The target is subunit F of a V-type ATP synthase from Bacillota, or possibly one domain of it.

Target sequence: MYSYLISNDESIVQGLKLSGIRGTFSKDRENLRSIFKNTLKDEKIGTVILTEDVSEIVHDLLIEHRKKRKAKPLIVIIPGQGGLRDKDFILRSVKESLGVKID

The site is a largely hydrophobic stretch of strand, bordered by helices and loops that carry charged residues. The binder is a 125-residue nanobody.

Starting nanobody: EVQLLESGGGLVQPGGSLRLSCAASGRTFSLLATGWFRQAPGKGREFVATIDWSGDSTYYGDSVKGRFTISRDNSKNTAYLQMNSLRAEDTAVYYCAAALFYRGGLPSERRYYYWGQGTQVTVSS

Backbone model:
Amino acid sequence: MYSYLISNDESIVQGLKLSGIRGTFSKDRENLRSIFKNTLKDEKIGTVILTEDVSEIVHDLLIEHRKKRKAKPLIVIIPGQGGLRDKDFILRSVKESLGVKID
Amino acid sequence: EVQLLESGGGLVQPGGSLRLSCAASGRTFSLLATGWFRQAPGKGREFVATIDWSGDSTYYGDSVKGRFTISRDNSKNTAYLQMNSLRAEDTAVYYCAAALFYRGGLPSERRYYYWGQGTQVTVSS
Repeated sequence: MYSYLISNDESIVQGLKLSGIRGTFSKDRENLRSIFKNTLKDEKIGTVILTEDVSEIVHDLLIEHRKKRKAKPLIVIIPGQGGLRDKDFILRSVKESLGVKID
Repeated sequence: EVQLLESGGGLVQPGGSLRLSCAASGRTFSLLATGWFRQAPGKGREFVATIDWSGDSTYYGDSVKGRFTISRDNSKNTAYLQMNSLRAEDTAVYYCAAALFYRGGLPSERRYYYWGQGTQVTVSS
């Protein structure tokens, strides 16, 4: 299983990609929603990482997913602004989420 | 971006009660775990309580278990700490904090990314 980032900020996608985090960049609202729905269906993805703006775009889908109480994928929401400057904190938080993840 | 502001602190007599509020900005708060920490004069920051995004799971520090209750109201974008049976050793600046993920249960301040500025609670005769 691996982590997957969905963001509307290209610099965050590129920055985390250099640190080994797979992801998709899009500024289109409907594309972001479609990408998110597809990541929820992908059994290889254990953690989905969203920047704050994307979490607002898919807020209803997040609520529906969490109501199902599924163990996977784990959803992590990171800051948009300043997220690259706090890269170590974000990476550690993602690693700890994977380590805490129970099937 | 999430911003947190604590309120409800003050002066109270031993045995008394206070309710702290943590008002949040930003819609993401309702998706994040939230916790309370405190720092007494001359001491390090101490974990008090944590609550998951939904309010279903809570965890308390040993020194406050049974006396303090953490809760949240996501419709108001607010978390609360009800403090009962207060003691002099509860005197501290209380900080609200939020994590980057929806689960709490870890007493380490390193798990919390967003922090408020704190509110003073003084328990004195």

Each chain is numbered sequentially, with no antibody numbering scheme, and all edits are to the nanobody. Every structure here, and every verdict on whether an edit helps, hurts or preserves binding, is computed rather than measured. Each mutant is compared with the baseline, the best design so far.

## Mutant 1: Y102K

Y102, in CDR3, rests against the target's R66 and L74. With lysine there, the design ranks about the same, and the baseline stands. K102 keeps the R66 contact but loses L74, while the binder's R27 gains a salt bridge to the target's E56. The aromatic ring appears dispensable.

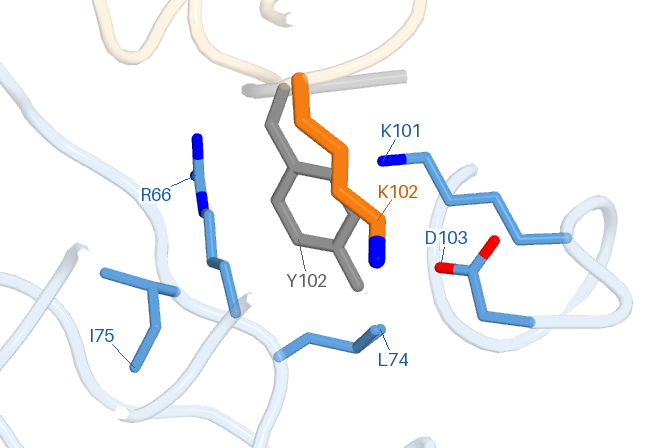
Y102K near the target's R66 and L74, with the old side chain gray, the new one orange and target residues blue. The close-ups each come from a single predicted structure, whose polar contacts are dashed; the text goes by what most predictions agree on, which may be fewer bonds.

## Mutant 2: Y113R

The CDR3 residue Y113 lies against the target's P79, D86 and F89. The arginine mutant is predicted to bind worse. It has no reliable modelled pose, so its contacts are unknown, but a flexible, charged chain is probably a poor substitute for a ring beside proline and phenylalanine.

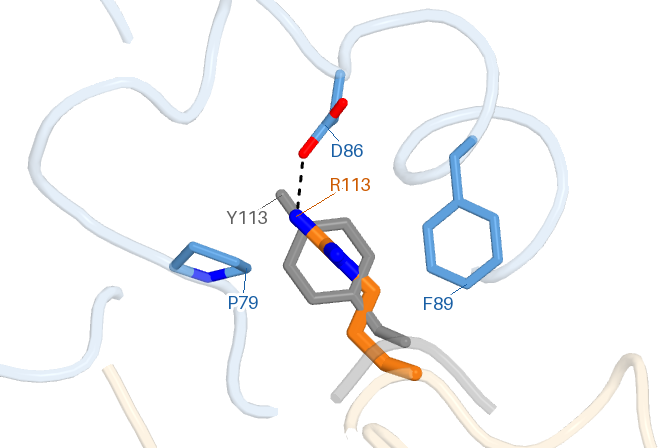
Y113R with the target's P79, D86 and F89.

## Mutant 3: R103F

R103, also in CDR3, makes no consistent contact with the target. Phenylalanine leaves predicted binding essentially unchanged and is not kept. F103 finds no lasting partner either, which likely explains the indifference.

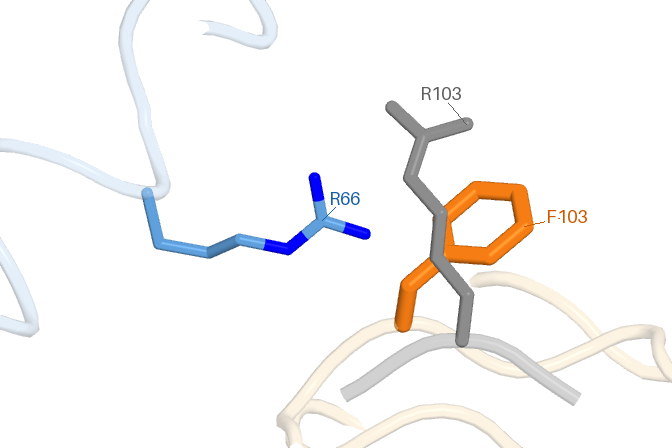
R103F with the target's R66.

## Mutant 4: L100E

L100, in CDR3, forms a backbone-to-backbone hydrogen bond with the target's I77 and leans on its F89. The glutamate mutant ranks far worse. No dependable pose emerges, but placing a charge in such hydrophobic surroundings is a plausible cause.

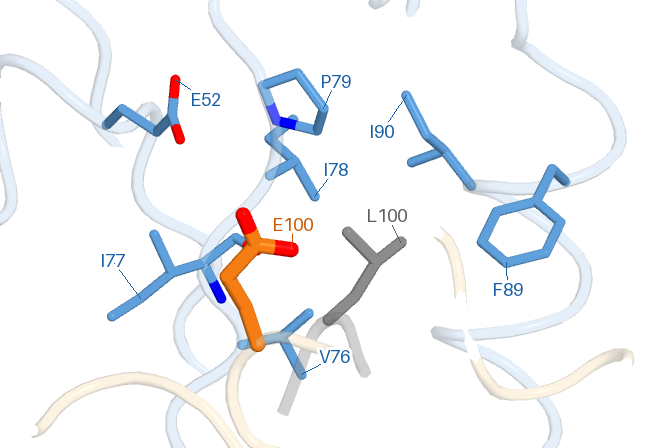
L100E, overlaid on the earlier design's pose, with the target's I77, I78 and F89.

## Mutant 5: F101E

Next door, F101 touches the target's V76. Glutamate here is predicted to boost binding greatly, and this mutant becomes the baseline. E101 lies against the target's L74. Elsewhere, the binder's L100, E1 and T28 gain contacts with the target's I78, P79 and E52, respectively. The glutamate forms no salt bridge, and the contacts do not clearly explain so large a gain.

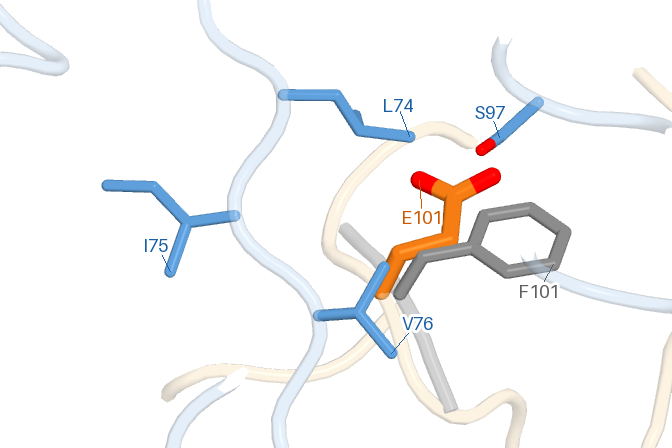
F101E with the target's L74, V76 and S97.

## Mutant 6: Y113K

In the new baseline, Y113 still covers the target's P79, D86 and F89. Lysine is expected to give a much weaker binder. As with arginine, the pose is uncertain, suggesting that a possible charge pair with D86 cannot replace the ring's packing.

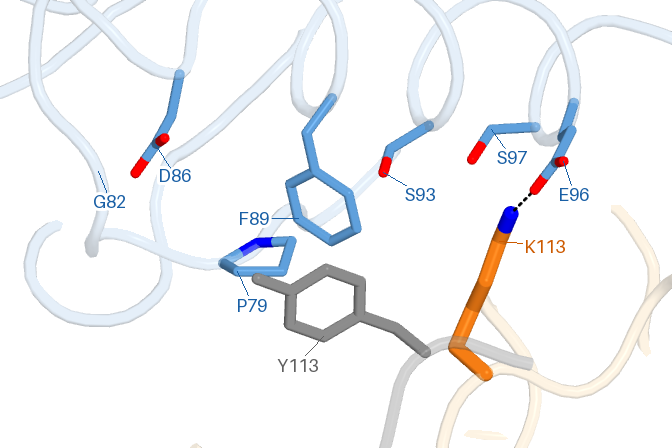
Y113K with the target's P79, D86 and F89.

## Mutant 7: R103F

This edit returns in the F101E background, where R103 now touches the target's L74. This time it ranks far worse. The mutant cannot be placed with confidence, but the arginine has apparently acquired a role. An edit that is neutral in one background can be costly in another.

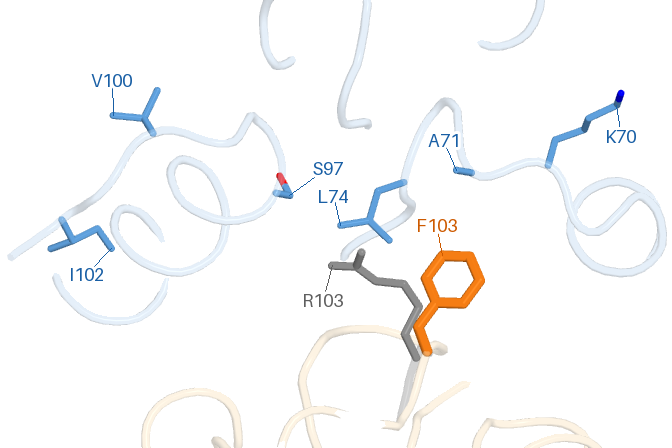
R103F with the target's L74, S97 and I102.

## Mutant 8: Y102G

Y102 still sits against the target's R66 and L74. Removing its side chain is predicted to improve binding, so Y102G joins F101E in the baseline. G102 only grazes the target's R66 and I75. The binder's L31 gains the target's I63, while its T28 loses a hydrogen bond to the target's E52. Since lysine was tolerated too, the ring probably contributed little, and glycine may let the loop settle more comfortably.

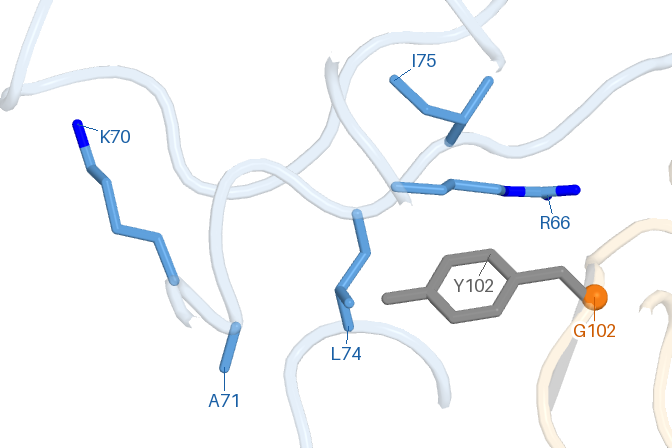
Y102G with the target's R66, L74 and I75.

## Mutant 9: L100P

L100 now contacts the target's I78 and F89, alongside its backbone bond to I77. The proline mutant is far inferior by the score. The backbone bond and F89 contact survive, but I78 is lost, and the binder's E101 and R103 leave the target's V76 and L74. Proline's short, rigid ring probably fills the space poorly and distorts the loop.

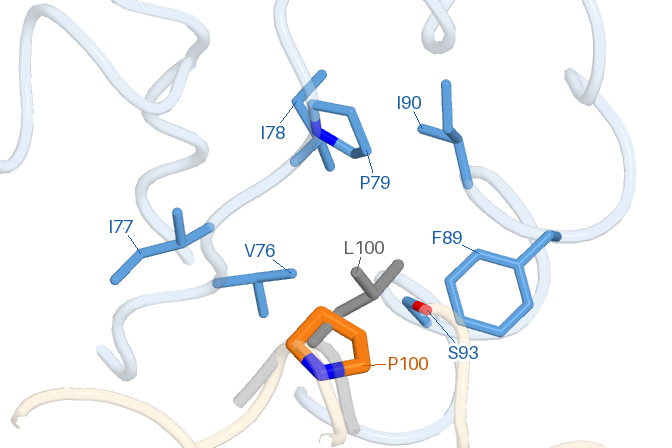
L100P with the target's I77, I78 and F89.

## Mutant 10: Y113T

Besides its packing on the target's P79, D86 and F89, Y113 now hydrogen-bonds to D86. Threonine is predicted to diminish binding. T113 reaches only F89, and the binder's L100 shifts off that residue toward the target's V76 and S93. A hydroxyl on so short a side chain seems unable to span this patch.

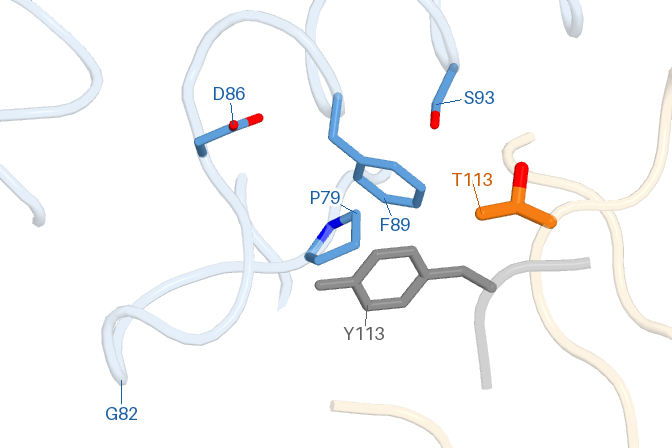
Y113T with the target's P79, D86 and F89.

## Mutant 11: W53D

W53, in CDR2, lies against the target's I63 and R66. With aspartate, the design ranks worse. D53 forms a salt bridge with R66, but both it and the binder's L31 lose I63. The charge pair apparently does not repay the lost hydrophobic cover.

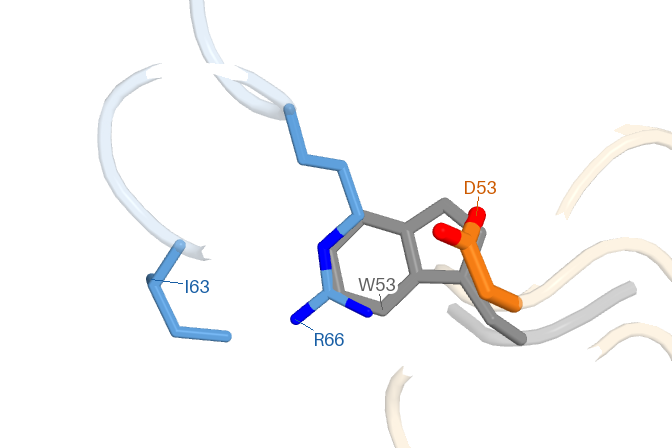
W53D with the target's I63 and R66.

## Mutant 12: Y114R

Y114, at the end of CDR3, only brushes the target's E52 and P79. The arginine mutant is predicted to bind far worse. R114 makes a salt bridge with E52, but the binder's E1 loses its backbone hydrogen bond to that residue, and its L100 leaves the target's F89. The new pairing may pull the interface out of alignment.

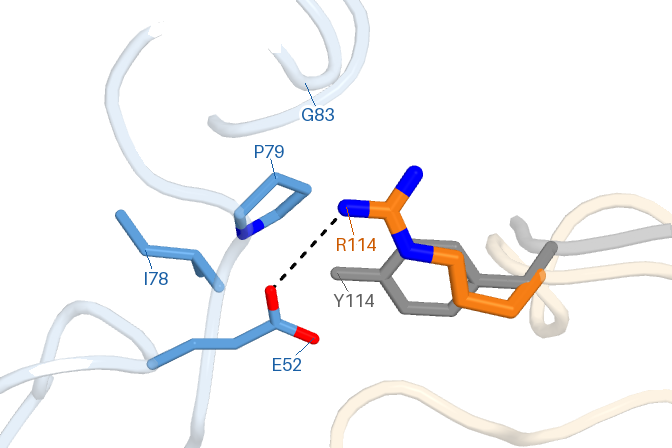
Y114R with the target's E52 and P79.

## Mutant 13: Y114D

Aspartate is tried in place of the same lightly touching tyrosine. It is expected to make a weaker binder. D114 has no stable target contact, and the binder's R27, L31 and E101 lose the target's H59, I63 and V76, despite new contacts with its R85. With both charges unfavorable, the tyrosine may serve mainly to hold the binder's shape.

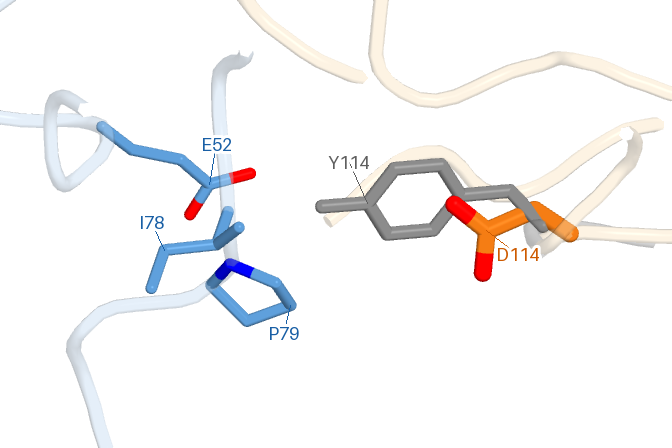
Y114D with the target's E52, I78 and P79.

## Mutant 14: T28K

T28, in CDR1, hydrogen-bonds to the target's S55 and touches its I77. Lysine ranks far worse. K28 keeps I77 and forms a salt bridge with the target's E52, but the S55 bond disappears. This spot likely suits a compact polar residue better than a long charged one.

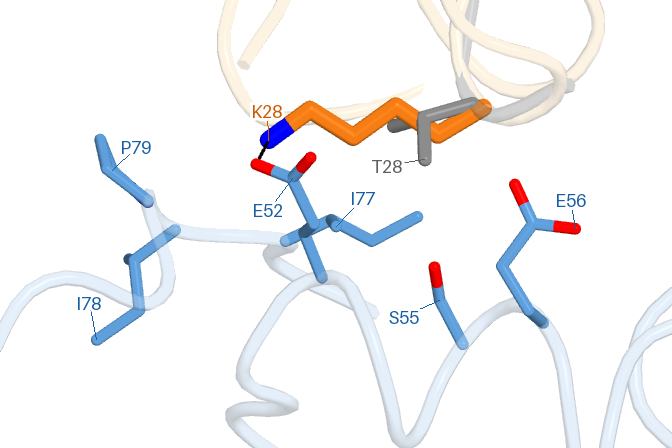
T28K with the target's E52, S55 and I77.

## Mutant 15: L31F

L31, in CDR1, nestles among the target's H59, L62, I63 and I77, and makes a backbone hydrogen bond to R66. The phenylalanine mutant is inferior by the score. F31 retains all these contacts, but the binder's W53 loses I63. The larger ring may crowd a space that leucine already fills.

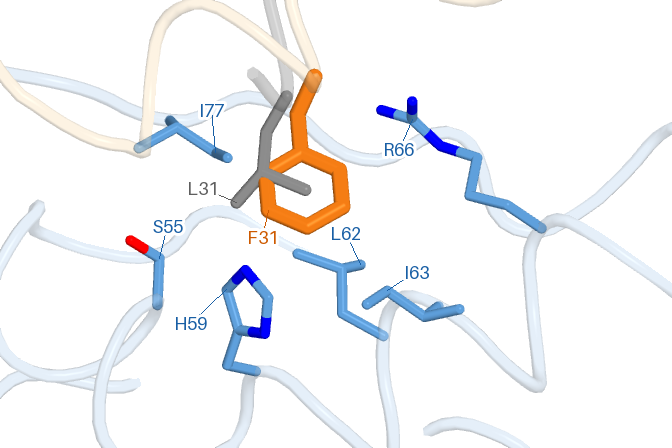
L31F with the target's H59, L62, I63 and I77.

## Mutant 16: W53Q

Glutamine replaces the tryptophan that covers the target's I63 and R66. Binding is predicted to be worse. Q53 touches only R66, and the binder's L31 loses both I63 and its backbone bond to R66. As with aspartate, a smaller polar residue seems to unsettle its CDR1 neighbor.

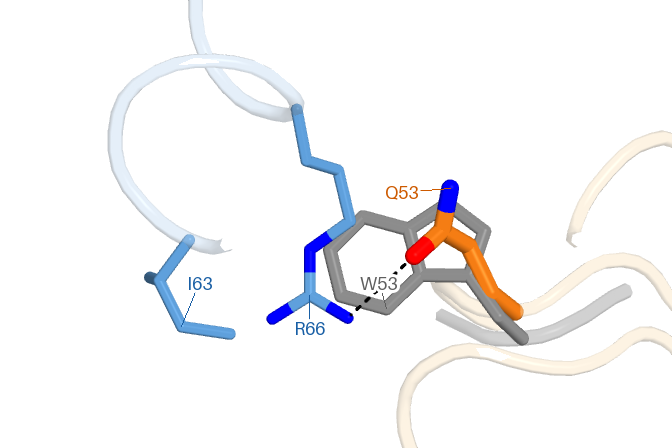
W53Q with the target's I63 and R66.

## The final design

The best design carries F101E and Y102G. It ranks far better than the start, and its interface is predicted with confidence.

Final nanobody: EVQLLESGGGLVQPGGSLRLSCAASGRTFSLLATGWFRQAPGKGREFVATIDWSGDSTYYGDSVKGRFTISRDNSKNTAYLQMNSLRAEDTAVYYCAAALEGRGGLPSERRYYYWGQGTQVTVSS

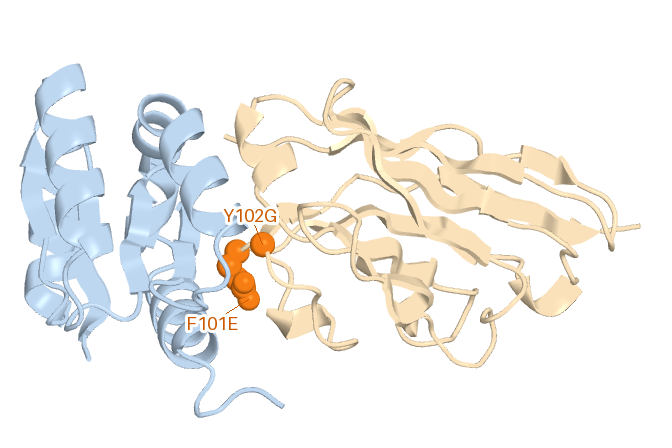
The final complex, with the target pale blue, the binder pale orange and the side chains that differ from the start as orange spheres.

The predictions favor a binder that pairs its backbone with the target's I77 and packs hydrophobic side chains around it. On the nanobody, that means leucine at 100 against the target's I78 and F89, leucine at 31 among its H59, L62 and I63, and tryptophan at 53 over its I63 and R66. Tyrosine at 113 suits the target's P79, D86 and F89, and a small hydrogen-bonding threonine at 28 suits its S55.

In CDR3, the predictions prefer glutamate at 101 and glycine at 102 to the original rings, with arginine retained at 103 and tyrosine at 114. The binder's R110 and R111 form salt bridges with the target's E96, though neither was varied.

The edits to avoid are charge or proline at 100, extra bulk at 31, and trading a well-placed side chain for a salt bridge. New charge pairs form at 28, 53 and 114, and each of those mutants is predicted to bind worse.